The starting design was a 119-residue nanobody directed at the mitochondrial 22 kDa heat shock protein of Phtheirospermum japonicum, whose sequence here may cover only one domain.

Target: MSRYMKLKHTDDALHLRFFMPGVAKEDAKVYLDKSELVAEGVKEKDFEDDKDDYMLRFRIHLPMHHVKANAITTEMKNGALKVCVPLINAQLLQPCF

Starting nanobody: QVQLVESGGGLVQAGGTLKLSCAASGSISSLYSMAWYRQAPGKQRELVASILSVGMNYYADSVKGRFTISKDNAENTLYLRMNSLKPEDTAVYYCKATYRRGDRAKRYWGQGTQVTVSS

Predicted complex (target, then binder):
Amino acid sequence: MSRYMKLKHTDDALHLRFFMPGVAKEDAKVYLDKSELVAEGVKEKDFEDDKDDYMLRFRIHLPMHHVKANAITTEMKNGALKVCVPLINAQLLQPCF
Amino acid sequence: QVQLVESGGGLVQAGGTLKLSCAASGSISSLYSMAWYRQAPGKQRELVASILSVGMNYYADSVKGRFTISKDNAENTLYLRMNSLKPEDTAVYYCKATYRRGDRAKRYWGQGTQVTVSS
């Protein structure tokens, strides 16, 4: 894992954290591309005289046979995009609580 | 250049309803995101609502349950339906759109529309 992405596997979910400083909540997106989770963000330019903002993109392979892909949740907090991917056999009713 | 045209603001009594519109002139295929912000007198501009993904929307805690964001892709128009309005919702409401080209992006703001809620 790069320093820009962290993964934690619990009994009930995969928890992902993507470091996205300077990305507004409305400019962060998560979607699936085949068996990959894609996290994108529009990073605010560093200085006023920079030209345009930059797109950030992270990809991670998901074990699609073991996750509830339709129950993925996201939260942007403190410059990080947090993503929770519930496991199919999770014992908790709400594993991303 | 992209232009954002807001409309639908005005004066309304507390408990009333308004519907804001934001028509965007840019190409639909390059549109990355749209959101509503507001700025009350003496306060910083704050995010009110945005469309995060298909079927998923963000709302500030202060408006959750009362405001509904939606988008008409055919008309490239963002809406904000505001129910149960409170004096605290008084602000200039701004539309923001982000357009993508490759690995670059550009943000645009509308001129704003005034919403005033009287007690």

All structures and binding outcomes below were estimated by computation, and none was measured. Residues are numbered sequentially along each chain, without an antibody numbering scheme.

The nanobody sat across a patch of strands and acidic loops. In CDR1, Tyr32 lay against target Asp27, Lys29, Val42 and Met55, while framework Tyr37 and Leu47 met target Glu26. CDR3 made backbone hydrogen bonds from Asp103 to target Met55 and from Ala105 to target Asp53. It also supplied salt bridges, from Lys96 to target Glu26 and Asp27, Arg100 to Glu40, and Arg107 to Asp27 and Asp53.

Each mutant was made from, and compared with, the reference, meaning the leading design at that point. All edits were in the nanobody.

## Mutant 1: Asp103Ala

Asp103 in CDR3 held target Met55 through a hydrogen bond between their backbones. With alanine there, computed binding was essentially unchanged, and the starting design remained the reference. The bond survived, and binder Arg104 gained one to the backbone of target Asp52. The aspartate side chain probably contributed little.

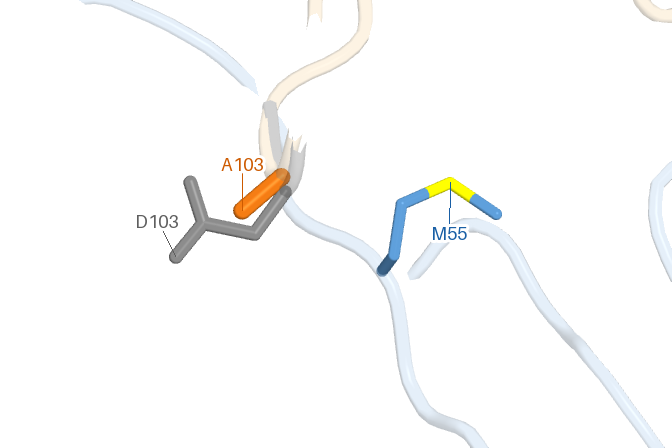
Asp103Ala beside target Met55, with the old side chain in gray, the new one in orange and target residues in blue. The close-ups each come from a single predicted structure, whose polar contacts are dashed; the text goes by what most predictions agree on, which may be fewer bonds.

## Mutant 2: Tyr32Trp

Tyr32 in CDR1 rested against target Asp27, Lys29, Val42 and Met55, hydrogen bonding to the Asp27 backbone and, through its own backbone, to Lys29. Computed binding went up with tryptophan, and this mutant became the reference.

Trp32 gave up the Asp27 hydrogen bond but kept the packing, reached target Ala28 and Glu40, and hydrogen bonded to Glu40. Elsewhere, binder Ser53 and Arg104 gained backbone partners on the target, while Lys96 lost its bridge to Glu26 and Thr98 loosened from Val42. The larger ring probably covered this partly nonpolar patch better, with its NH suiting the carboxylate at the edge.

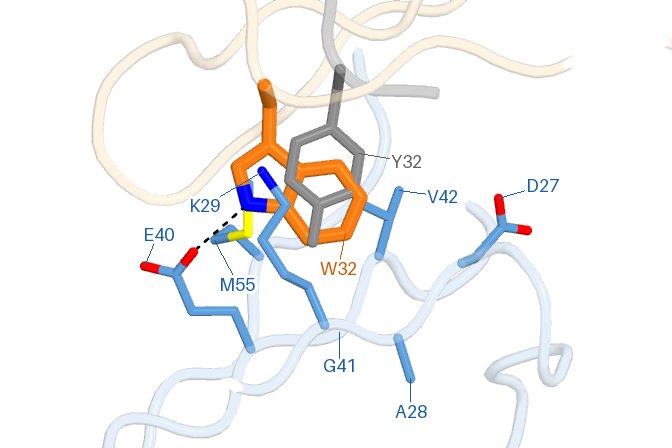
Tyr32Trp among target Asp27, Ala28, Lys29, Glu40, Val42 and Met55.

## Mutant 3: Ser33Thr, Leu52Met, Gly102Ser, Arg104Pro

Ser33 in CDR1 had no lasting contact in the reference. Leu52 in CDR2 grazed target Lys25, Ala28, Lys29 and Thr74, and Gly102 in CDR3 brushed Met55. Arg104 lay against target Asp52 and Tyr54 and hydrogen bonded to the Asp52 backbone.

Together the edits were predicted to impair binding severely, and they were dropped. The mutant could not be placed reliably. Proline may have distorted the CDR3 backbone where it paired with the target, although no edit was isolated.

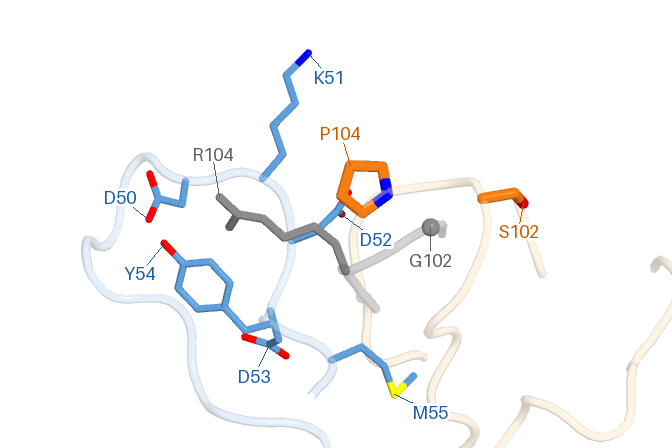
Arg104Pro and Gly102Ser, overlaid on the reference pose, near target Asp50 through Met55.

## Mutant 4: Trp32Ala

Trp32 covered target Asp27, Ala28, Lys29, Glu40, Val42 and Met55 and hydrogen bonded to Glu40. Computed binding fell sharply with alanine, so tryptophan stayed. Ala32 retained only the backbone bond to target Lys29, and a new backbone bond between binder Leu52 and target Val30 did not compensate. This suggested that the ring carried much of the interface.

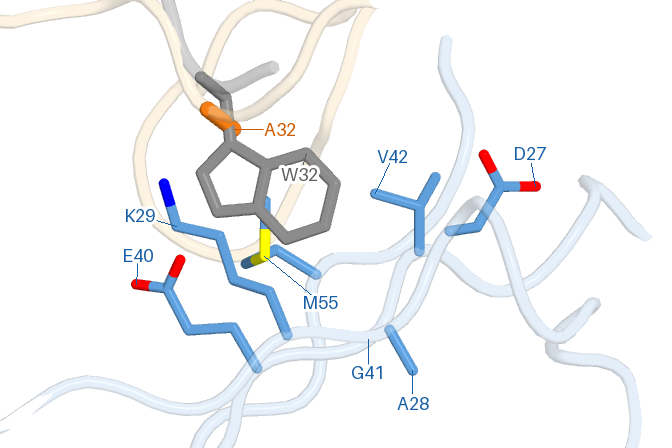
Trp32Ala with target Asp27, Lys29, Glu40, Val42 and Met55.

## Mutant 5: Tyr58Asp, Arg101His, Arg104Lys, Ala105Arg

Tyr58 in CDR2 touched and hydrogen bonded to target Lys25. In CDR3, Arg101 skimmed target Asp52, Arg104 engaged Asp52 and Tyr54, and Ala105 sat against Val42 while pairing with the Asp53 backbone.

Computed binding went down steeply, leaving the reference in place. No dependable pose emerged. A long arginine may not have fitted where Ala105 sat, but the other edits could also have been responsible.

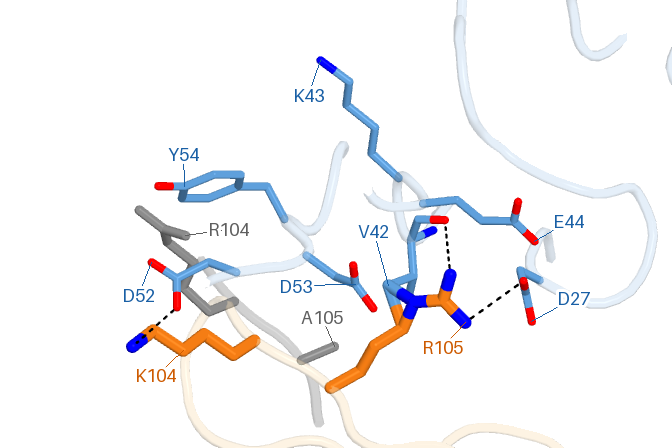
Ala105Arg and Arg104Lys near target Asp27, Val42, Asp52, Asp53 and Tyr54.

## Mutant 6: Trp32Ser

This edit put a small polar residue in place of the ring spanning target Asp27 to Lys29, Glu40, Val42 and Met55. It was predicted to impair binding greatly and was not kept. The model found no convincing placement. As with alanine, lost packing was the likely cause, and a hydroxyl was apparently no substitute.

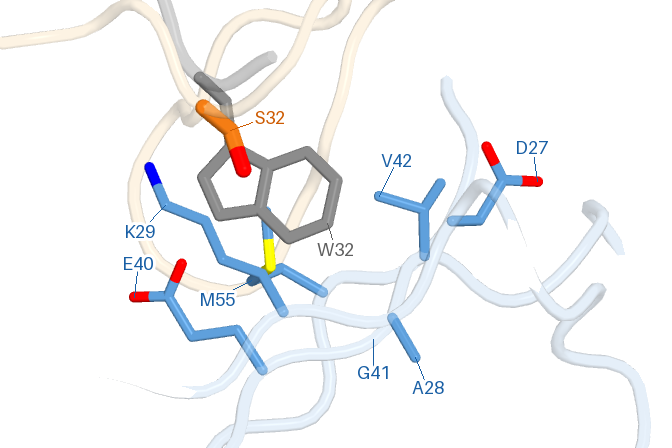
Trp32Ser with target Asp27, Ala28, Lys29, Glu40, Val42 and Met55.

## Mutant 7: Ala105Asn

Ala105 in CDR3 touched target Val42 and shared a backbone hydrogen bond with Asp53. Asparagine sent computed binding far down, so alanine was retained. The mutant had no trustworthy pose to inspect. A larger, polar side chain probably fitted poorly against the valine, which would also be consistent with the loss in the mutant containing Arg105.

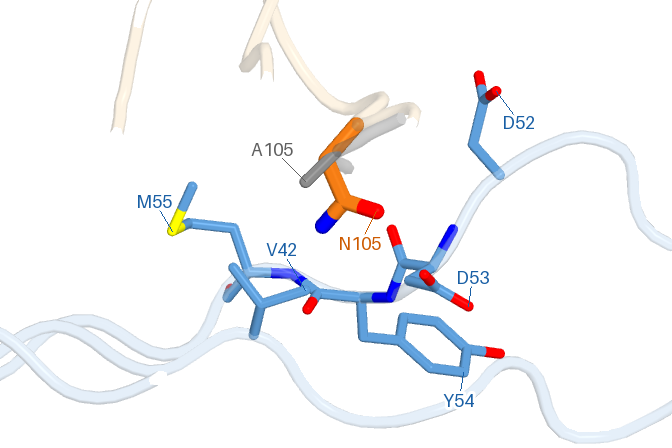
Ala105Asn, overlaid on the reference pose, beside target Val42 and Asp52 through Met55.

## Mutant 8: Arg101Lys

Arg101 in CDR3 made only glancing contact with target Asp52. Computed binding held level with lysine, and the reference stood. Lys101 formed a salt bridge to Asp52, but trading one positive side chain for another at the rim of the site seemed to matter little.

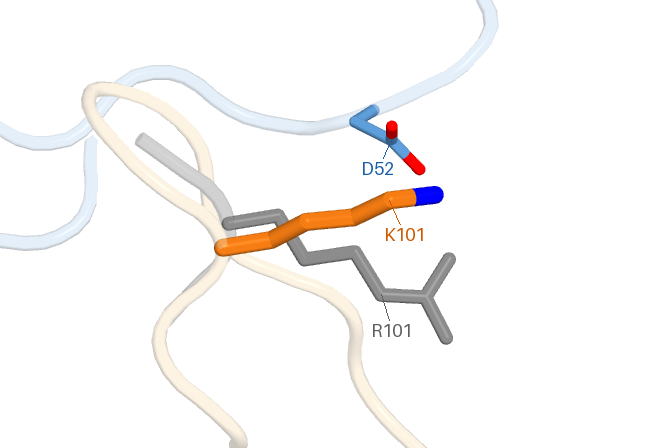
Arg101Lys beside target Asp52.

## Mutant 9: Thr98Ile

Thr98 in CDR3 only just reached target Val42 in the reference. Isoleucine was predicted to improve binding, and the mutant became the new reference, carrying Trp32 and Ile98. Ile98 settled against target Val42 and Asp27, although binder Arg104 lost its bond to the Asp52 backbone. Replacing a hydroxyl with more hydrocarbon probably completed the nonpolar packing around Val42, which Trp32 and Ala105 also touched.

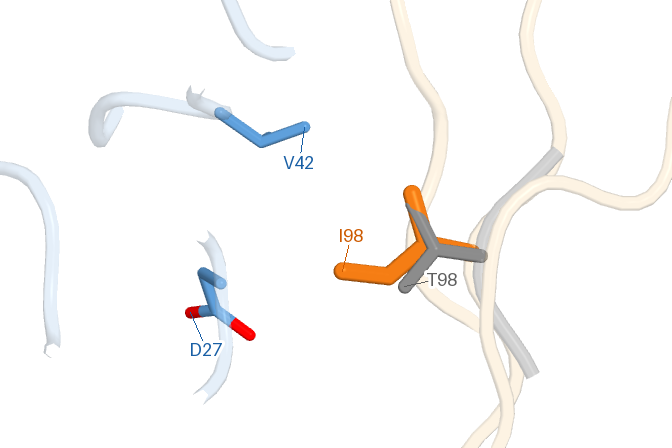
Thr98Ile with target Asp27 and Val42.

## Mutant 10: Leu52Phe

Leu52 in CDR2 now lay against target Glu26. Phenylalanine made no appreciable difference to computed binding and was not adopted. The ring contacted target Ala28 and Lys29 instead, while binder Ser53 hydrogen bonded to Lys29 and Val54 met Tyr31. The contacts did not explain why these additions brought no gain.

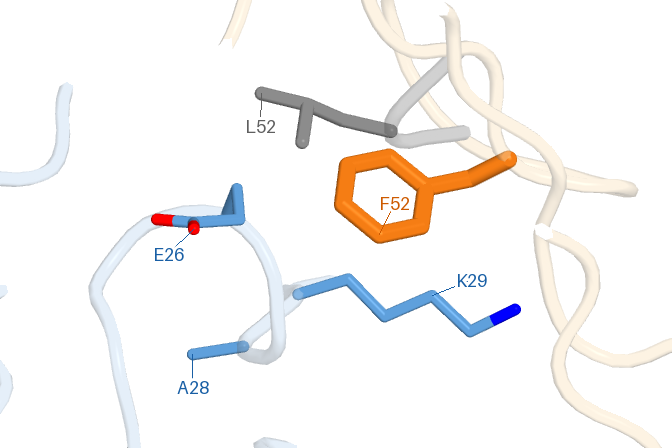
Leu52Phe near target Glu26, Ala28 and Lys29, with the reference overlaid on the mutant's pose.

## Mutant 11: Leu52Phe, Val54Asn, Tyr58Asn, Lys106Arg

In CDR2, Leu52 touched target Glu26, Val54 had no consistent partner, and Tyr58 leaned on Lys25. Lys106 in CDR3 grazed target Lys51 and Asp52. Computed binding went up, and all four edits passed into the reference.

Phe52 spanned target Glu26, Ala28 and Lys29, Asn54 brushed Lys29 through Tyr31, and Asn58 hydrogen bonded to Lys25. Arg106 lay along target Lys51 and formed a salt bridge with Asp52, while binder Trp32 lost its backbone bond to Lys29. Since Leu52Phe alone had been neutral, the gain probably needed at least one other edit. The new polar contacts were plausible contributors, but none was tested separately.

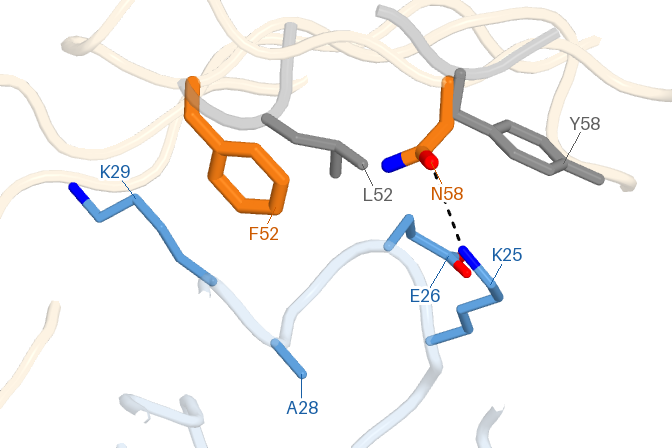
Leu52Phe and Tyr58Asn near target Lys25, Glu26, Ala28 and Lys29, with the previous reference overlaid on the mutant's pose.

## Mutant 12: Asn57Thr

Asn57 in CDR2 made no regular contact with the target. Computed binding stayed about where it was with threonine, and the reference was kept. Thr57 found no partner either, so the position probably lay outside the interface.

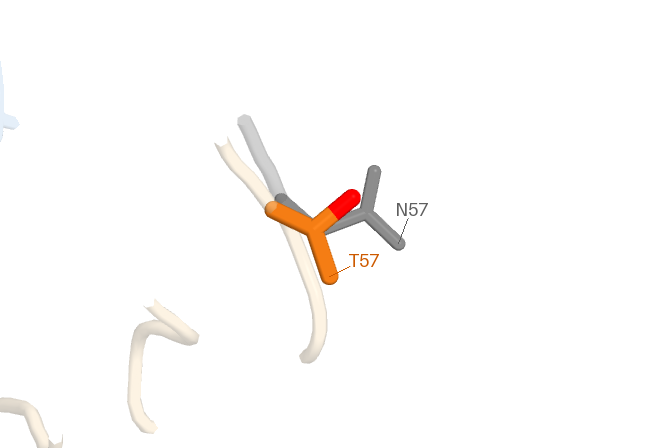
Asn57Thr, with no target residue close enough to be drawn.

## Mutant 13: Ile28Asp

Ile28 in CDR1 had no stable partner on the target. Aspartate was predicted neither to improve nor to impair binding, and it was not carried forward. Asp28 also stayed clear, though binder Asn54 now rested against target Lys29. The added charge was presumably too distant to matter.

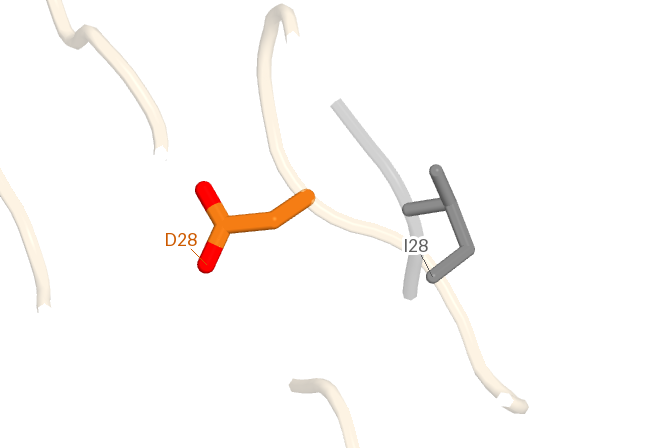
Ile28Asp, with no target residue within drawing range.

## Mutant 14: Asp103Phe

Asp103 still paired with target Met55 backbone to backbone. Phenylalanine left computed binding much the same, so aspartate remained. The bond persisted and the ring added no firm contact. With acidic, small and aromatic residues all tolerated, this position appeared to work through its main chain.

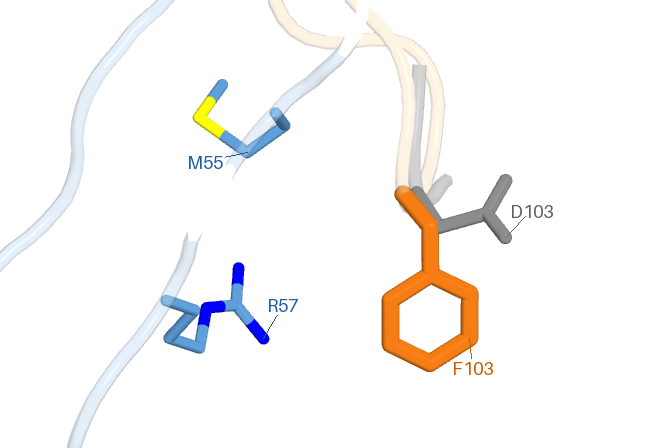
Asp103Phe near target Met55 and Arg57.

## Mutant 15: Ser50Gly, Asn54Asp, Ile98Phe, Arg106Leu

In CDR2, Ser50 skimmed target Glu26 and Asn54 brushed Lys29 through Tyr31. In CDR3, Ile98 touched target Val42, and Arg106 met Lys51 and bridged to Asp52. The net effect on computed binding was negligible, and the reference did not change.

Gly50 lost contact, Asp54 formed a salt bridge with target Lys29, Phe98 stayed on Val42, and Leu106 touched Asp52 without the charge pairing. Binder Trp32 and Ala105 gained packing with target Gly41 and Asp53, respectively. Binder Tyr37 and Phe52 lost theirs with Glu26, and Arg107 lost its bridge to Asp27. Gains and losses may have cancelled.

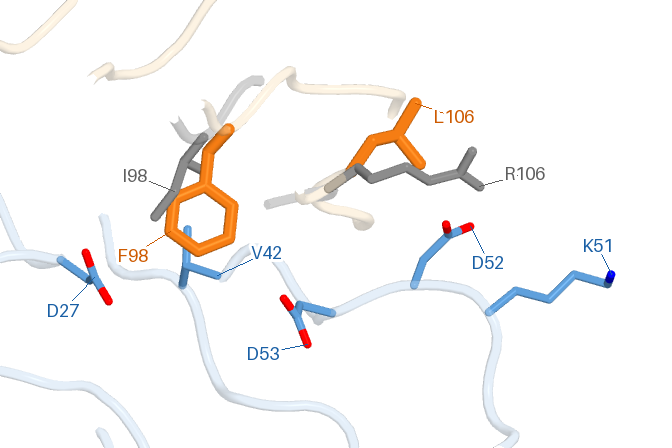
Ile98Phe and Arg106Leu with target Asp27, Val42, Lys51, Asp52 and Asp53.

## Mutant 16: Trp32Ile, Arg100Val, Arg104Leu, Arg106His

Trp32 covered the patch around target Val42 and hydrogen bonded to Glu40. Arg100 bridged to target Glu40 and touched Met55, close to the like charge of Arg57. Arg104 lay against target Asp52 and Tyr54, and Arg106 engaged Lys51 and Asp52.

Computed binding dropped heavily, and the edits were discarded. No credible pose was obtained. Losing the ring along with three arginines facing an acidic surface probably removed both packing and charge attraction, in unknown proportions.

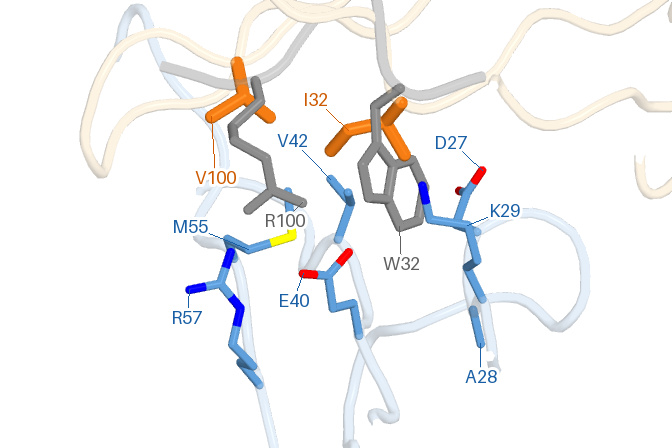
Trp32Ile and Arg100Val, overlaid on the reference pose, near target Asp27, Lys29, Glu40, Val42, Met55 and Arg57.

## The final design and the target's preferences

The best design overall was mutant 11, carrying Tyr32Trp, Leu52Phe, Val54Asn, Tyr58Asn, Thr98Ile and Lys106Arg. Its computed binding was far above that of the start, although the modelled interface was only moderately certain.

Final nanobody: QVQLVESGGGLVQAGGTLKLSCAASGSISSLWSMAWYRQAPGKQRELVASIFSNGMNNYADSVKGRFTISKDNAENTLYLRMNSLKPEDTAVYYCKAIYRRGDRARRYWGQGTQVTVSS

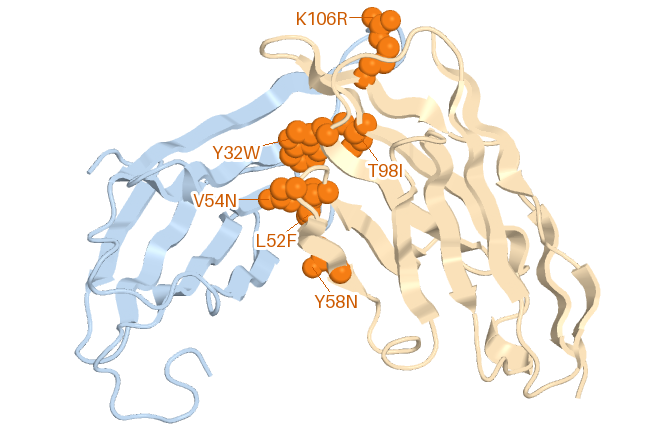
The final complex, with the target in pale blue, the binder in pale orange and side chains that differ from the start as orange spheres.

The predictions favored a nonpolar core around target Val42 and Met55. That meant a large aromatic at binder position 32, preferably tryptophan with its bond to target Glu40, a hydrophobic residue such as isoleucine at 98, and a small alanine at 105. The CDR3 backbone at 103 and 105 paired with target Met55 and Asp53, leaving the side chain at 103 free to vary.

Around that core, the favored design set positive side chains against the target's acids: binder Lys96 and Arg107 at Asp27, Arg107 also at Asp53, Arg100 at Glu40, and Arg101 and Arg106 at Asp52. Binder Tyr37, Leu47 and Phe52 covered target Glu26, while Ser53 and Asn58 hydrogen bonded to target Lys29 and Lys25. The individual worth of these outer contacts was less clear, and a new salt bridge did not guarantee a predicted gain.

The predictions argued most directly against small residues at binder position 32 and asparagine at 105. Arginine at 105, proline at 104 and removal of several CDR3 arginines also looked risky, though each was seen only alongside other edits.